User: The target is the HNH endonuclease from Takahashivirus, possibly a single domain of it.

Target sequence: MGKIIAEHIDRTTLKESVLIPEHEERKESSTFRKSKKRLKEDGHYKCWICENTEHLEVHHFLCSWSMQNVCDYDKLKELVELFDIYGYGKKLNEVPITTVDDIRNLIVLCLKHHRQTFTGIHELTFPTWILQKVTKTDREVVIDEDAV

Starting minibinder sequence: SLKELFDRVVERIGDPEAAKELRDAFDEFAEVKNENGEELQRAALTLLILVHMILKENGLLGDFEFPNDESGEVYQFLDELFDLLIDILEENQ

The two are predicted to dock like this:
Amino acid sequence: MGKIIAEHIDRTTLKESVLIPEHEERKESSTFRKSKKRLKEDGHYKCWICENTEHLEVHHFLCSWSMQNVCDYDKLKELVELFDIYGYGKKLNEVPITTVDDIRNLIVLCLKHHRQTFTGIHELTFPTWILQKVTKTDREVVIDEDAV
Amino acid sequence: SLKELFDRVVERIGDPEAAKELRDAFDEFAEVKNENGEELQRAALTLLILVHMILKENGLLGDFEFPNDESGEVYQFLDELFDLLIDILEENQ
Repeated sequence: MGKIIAEHIDRTTLKESVLIPEHEERKESSTFRKSKKRLKEDGHYKCWICENTEHLEVHHFLCSWSMQNVCDYDKLKELVELFDIYGYGKKLNEVPITTVDDIRNLIVLCLKHHRQTFTGIHELTFPTWILQKVTKTDREVVIDEDAV
Repeated sequence: SLKELFDRVVERIGDPEAAKELRDAFDEFAEVKNENGEELQRAALTLLILVHMILKENGLLGDFEFPNDESGEVYQFLDELFDLLIDILEENQ
């Protein structure tokens, strides 16, 4: 078991913040490595935005590593298979999603199309309202400071 | 309209290369309305990813408001784009 990052708040605006739950520090899982290998074998190891093949990284698409413990994986599956950016949703429709490292939740981006300088968070971060669409029903992760 | 909201969001971006990249992505999205779903999906998703990433890089994501808040034009644009993208994806299933 790796180091634990405690529950904390990530401030996004003066009025909104994201509650980041307790989670393990990011390590490459066997699932992530298998997913990356399949992306390479299938010809997807290029920037999804610009097709540049240099300085590539594989990132979480709709649910980040830091949010994994509050993720509703059925909701995640529904959304990532709707987007189906590489077509794996159609191929794996009957297979449940059980980790944010599932290939259906991954996207390949180059340096230009992914920020290099983030710390502690390894994700393509869509707007905070998307986080509510993939989190467990009883967990509120977007906090309105004016409401507190 | 979505275009009017987009134009106002882009005006907040001080980096002309980033602003140009967003405008090019929006134009590509607008040009593929009559294409099959895959081309439209890719253009719409590209626009969504670029808008989010560039707004984050320029500190504008911190301006999110609830939909009924008049200061929330960035949020309104992203919400409308996301809803449009979902509608497109559902129609192309």

Advisor: All structures and binding effects discussed here are computed predictions, not measurements.

User: What does F64L do to the binder?

Advisor: Predicted binding is essentially unchanged, so the starting design remains the running best. F64, in a loop, rests against target T128, while leucine finds no lasting partner. The pose shifts, bringing binder L45 against target F126, which may offset the loss.

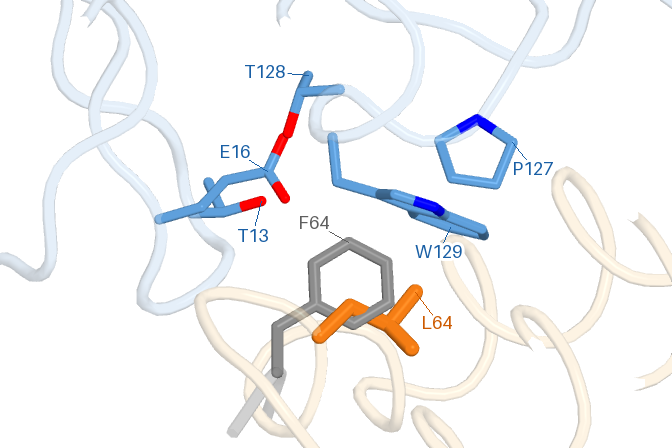
F64L near target T128, with the old side chain gray, the new one orange and target residues blue. Only one of the repeated predictions is pictured each time, with dashes for its possible hydrogen bonds; the text goes by what most predictions agree on, which may be fewer bonds.

User: How about A18D, in helix 2?

Advisor: This mutant ranks better and becomes the running best. Alanine has no steady contact, whereas aspartate forms a salt bridge with target R115. That charge pairing is the likely reason, although the pose also shifts and adds contacts with target F126 and T13.

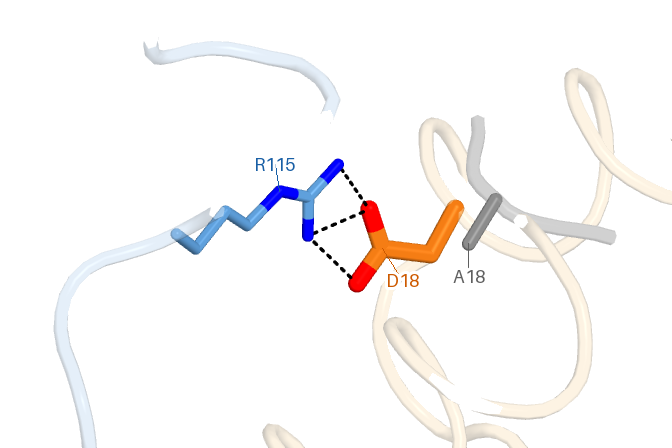
A18D beside target R115.

User: What happens with Q41E, I54H and K56E together?

Advisor: They rank about level with the running best and are dropped. In helix 3, position 41 gives up its hydrogen bond to the backbone of target F83, and position 54 its faint touch on target R115. The new E56 lies against target F118, perhaps compensating.

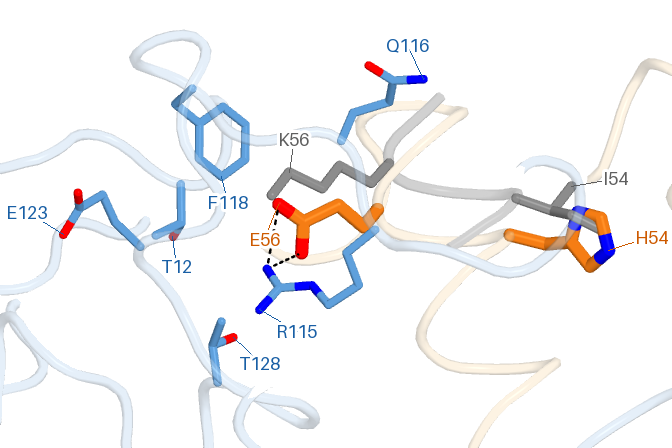
K56E and I54H, with target T12, R115 and F118.

User: And H52D with L60G and L61Q?

Advisor: The combination is predicted to boost binding, and all three changes carry forward. D52 stays against target F126 and P127 but lacks histidine's hydrogen bond to the target T125 backbone. Q61 abandons leucine's packing on target T13 and L14, and both it and G60 only graze the target. These contacts do not explain the gain, and no single change can be credited.

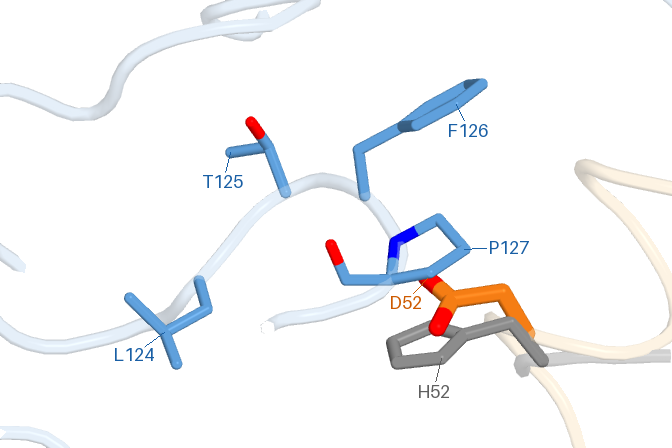
H52D beside target T125, F126 and P127.

User: What about F82H, in helix 4?

Advisor: It ranks far worse and is rejected. F82 nestles among target F83, F126, W129, I130 and K133, while the mutant yields no reliable pose. Histidine's polar ring is probably a poor match for this largely hydrophobic patch.

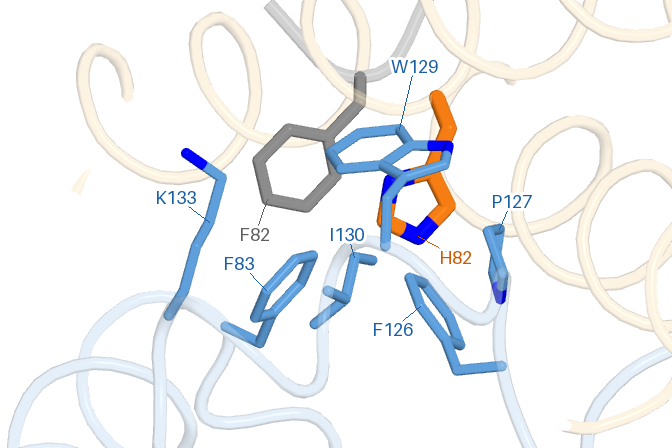
F82H laid onto the earlier design's pose, among target F83, F126, W129, I130 and K133.

User: How do L50E and E57M fare?

Advisor: The pair is predicted to destabilize the complex, so neither is kept. E50 gains a hydrogen bond to target H113, which leucine only brushes. M57 still touches target R115, but glutamate's salt bridge to it disappears, as does a backbone hydrogen bond to target Q116. Those losses plausibly outweigh the gain, though neither change is tested alone.

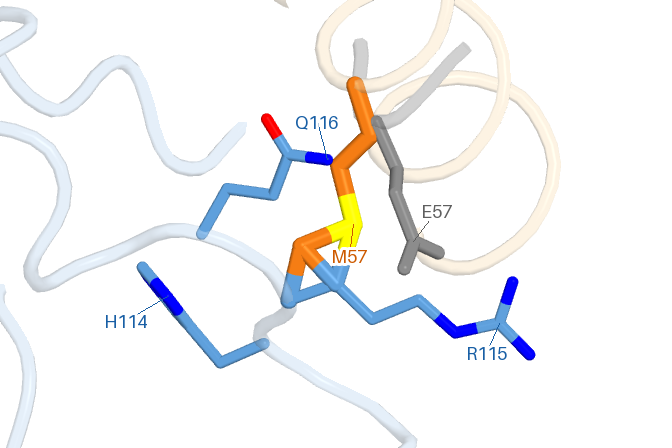
E57M beside target H114, R115 and Q116.

User: What do F82L and E90V do?

Advisor: The ranking hardly moves, and the running best stands. Binder L82 retains target W129, I130 and K133 while losing F83 and F126, and V90 meets target L82 as glutamate does. Set beside F82H, this suggests that position 82 needs hydrophobic character more than a ring.

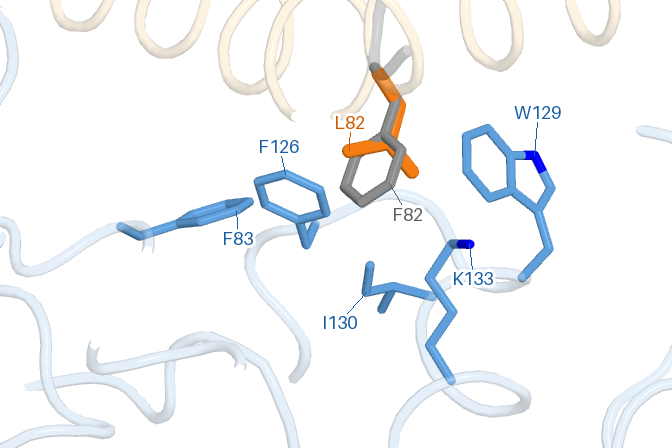
F82L among target F83, F126, W129, I130 and K133.

User: What if I49L, K56A and N68Y are combined?

Advisor: Predicted binding is about the same, so they are set aside. Binder L49 keeps target W48 and trades target I49 for F126. Alanine forfeits K56's hydrogen bonds to target Q116, L124 and F126, while Y68 gives a previously idle loop position contact with target T13 and K15. Gains and losses may cancel.

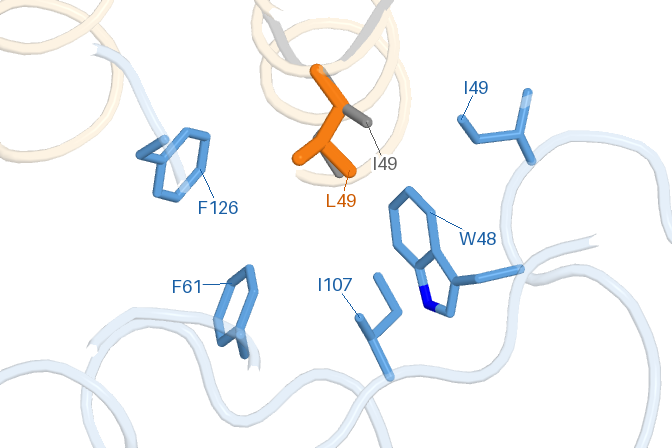
I49L among target W48, I49 and F126.

User: How does a mutant with L45Y, L50T and Y75W compare?

Advisor: It is far inferior by the score and is discarded. Y45 keeps leucine's target partners W48, F61 and F83 and adds I107. W75 adds target E16 to its contact with W129, and T50 loses touch. Elsewhere, the binder's D18 salt bridge and E21 hydrogen bond vanish. A bulky, hydroxyl-bearing ring at 45 may unseat the binder, but the other changes could share the blame.

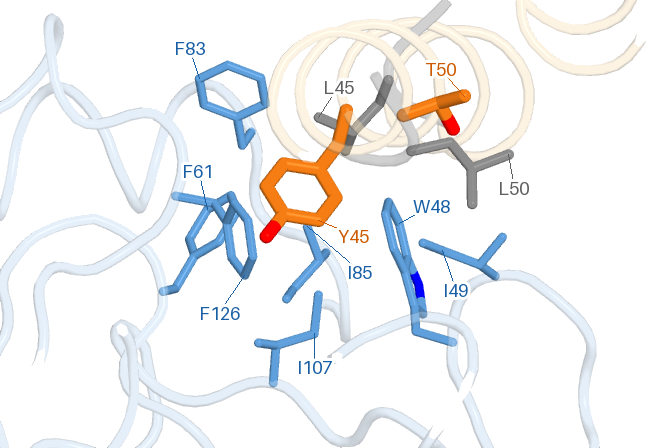
L45Y and L50T, with target W48, I49, F61, F83 and I107.

User: And D52S, E65W and L78F?

Advisor: They make no clear difference to the ranking and are not kept. S52 restores a hydrogen bond to the target T125 backbone. F78 settles against target F126, P127 and W129, where leucine only skims L14 and W129, and W65 finds no partner. Extra contact evidently need not raise predicted affinity.

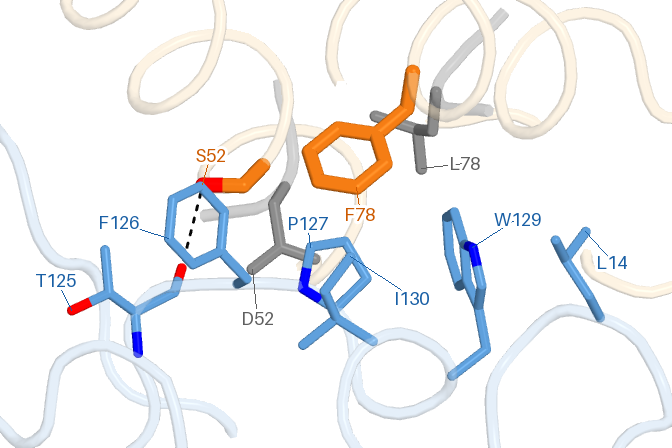
L78F and D52S, with target T125, F126, P127 and W129.

User: What comes of E21K with L89N?

Advisor: Predicted binding is reduced, and the running best is retained. Lysine loses E21's hydrogen bond to target H113 and puts a positive charge near target R115. N89 still meets target L82 and F83, but sets a polar amide against nonpolar side chains. Either mismatch could be responsible.

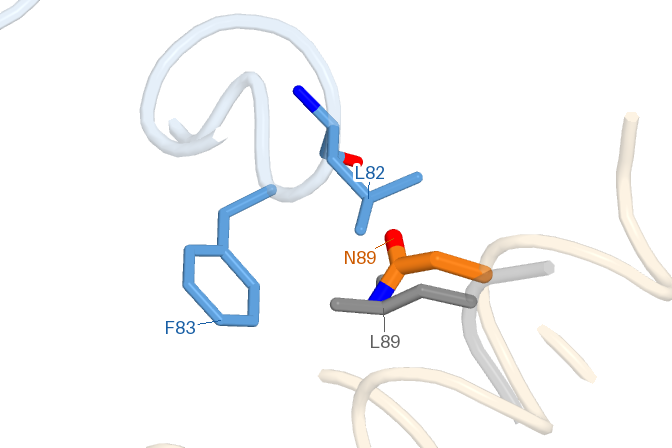
L89N beside target L82 and F83.

User: What about L55P?

Advisor: This mutant ranks worse and is dropped. L55 only brushes target T13 and L14, so little direct contact is lost. More likely proline, which cannot donate a backbone hydrogen bond, distorts helix 3. Binder D63 also ends up near the like-charged target D10, although binder E21 gains a salt bridge with target K112.

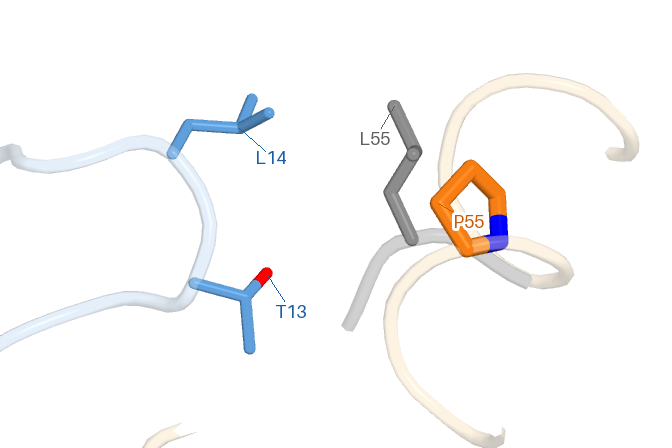
L55P near target T13 and L14.

User: What does L45F do by itself?

Advisor: It is predicted to diminish binding, so leucine stays. Phenylalanine keeps target W48, F61 and F83 and also reaches I85, so lost contacts are not the explanation. Together with the mutant containing L45Y, this suggests that the pocket fits leucine better than a large, rigid ring.

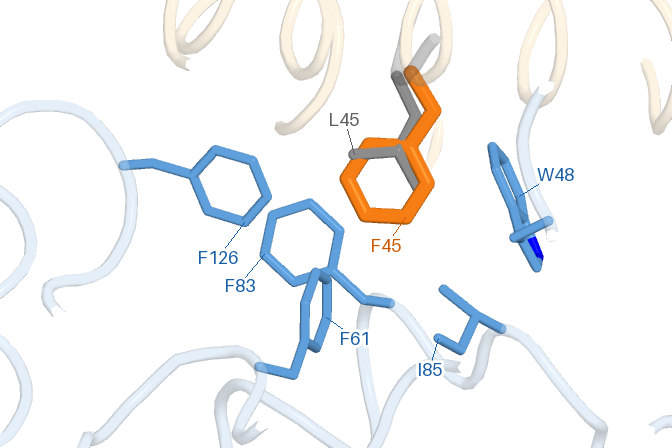
L45F among target W48, F61, F83 and I85.

User: How does the loop change F66N turn out?

Advisor: It is predicted to stabilize the complex and joins the running best. F66 lies against target T13, with a hydrogen bond between their backbones. N66 instead bonds to the backbone of target K15 and contacts K15 and E16. A small amide may suit this exposed, polar strand better, though several contacts elsewhere also rearrange.

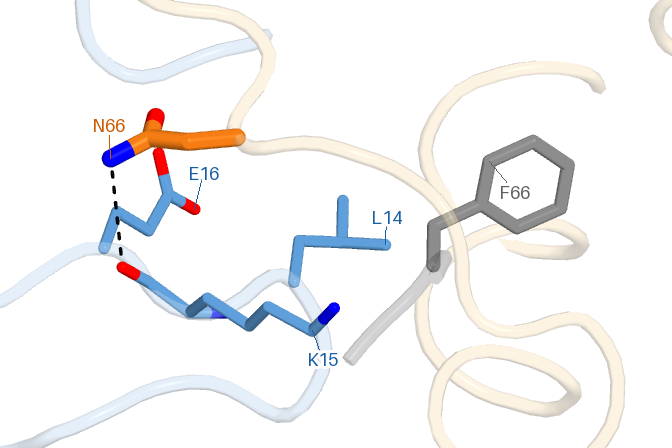
F66N, with the old binder laid onto the new pose, beside target L14, K15 and E16.

User: And K56I with L89H?

Advisor: They roughly tie with the running best and are left out. I56 preserves lysine's backbone hydrogen bond to target T13 and its contact with L14, adding F118 and T119. H89 trades packing on target F83 for a hydrogen bond to the target L82 backbone, while binder E90 and Q93 lose that leucine. The exchanges seem to balance.

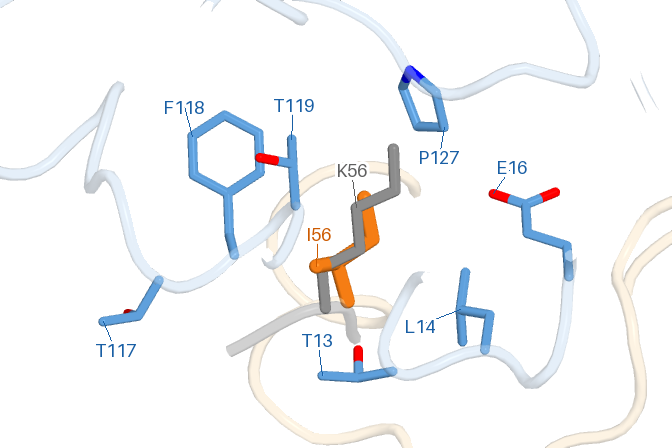
K56I among target T13, L14, F118 and T119.

User: What is the effect of E21Y and L89A?

Advisor: Predicted binding is improved, making this mutant the running best. Y21 hydrogen-bonds to target H113, as glutamate does, and also lies against K112 and H113. The smaller A89 still touches target L82 and F83. Elsewhere, binder E57 forms a salt bridge with target R115. This comparison alone cannot divide the credit.

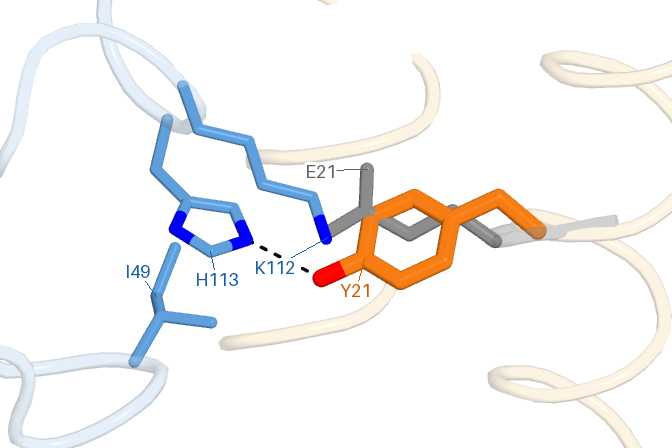
E21Y beside target K112 and H113.

User: What happens on reverting with Y21E?

Advisor: The two rank about equally, so Y21 stays. Glutamate keeps the hydrogen bond to target H113 and replaces the ring's packing with a salt bridge to target R115. Tyrosine therefore seems dispensable, which points tentatively to L89A as the source of the previous gain, perhaps because alanine lets helix 4 seat more comfortably.

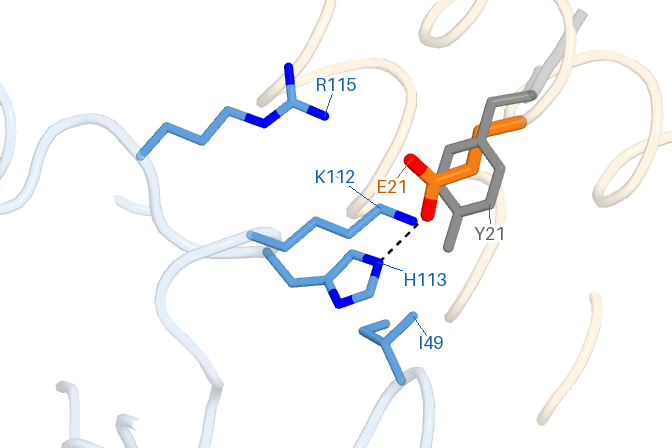
Y21E with target K112, H113 and R115.

User: Which design is best overall?

Advisor: The one carrying A18D, E21Y, H52D, L60G, L61Q, F66N and L89A. It ranks far better than the start, and its interface is confidently predicted.

Final sequence: SLKELFDRVVERIGDPEDAKYLRDAFDEFAEVKNENGEELQRAALTLLILVDMILKENGGQGDFENPNDESGEVYQFLDELFDLLIDIAEENQ

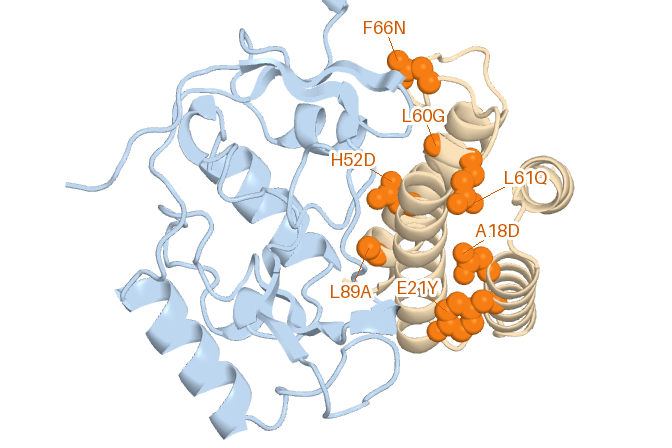
The final complex, with the target pale blue, the binder pale orange and side chains that differ from the start as orange spheres.

User: What does this target want from a binder?

Advisor: The predictions favor a hydrophobic center built from helices 3 and 4. Binder position 45 prefers leucine against target W48, F61 and F126. Position 82 needs a nonpolar side chain, phenylalanine or leucine, against target W129 and I130. Alanine suffices at 89, beside target L82 and F83.

Around that center, they favor aspartate at binder position 18 and probably glutamate at 57, both pairing with target R115. Position 21 takes tyrosine or glutamate to hydrogen-bond with target H113, and 66 prefers asparagine beside the target K15 backbone. Position 56 appears tolerant.

The predictions argue against aromatic rings at 45, histidine at 82 and proline at 55 in helix 3. Less certainly, since they appear only alongside other changes, lysine at 21 and methionine at 57, both near target R115, are best avoided too.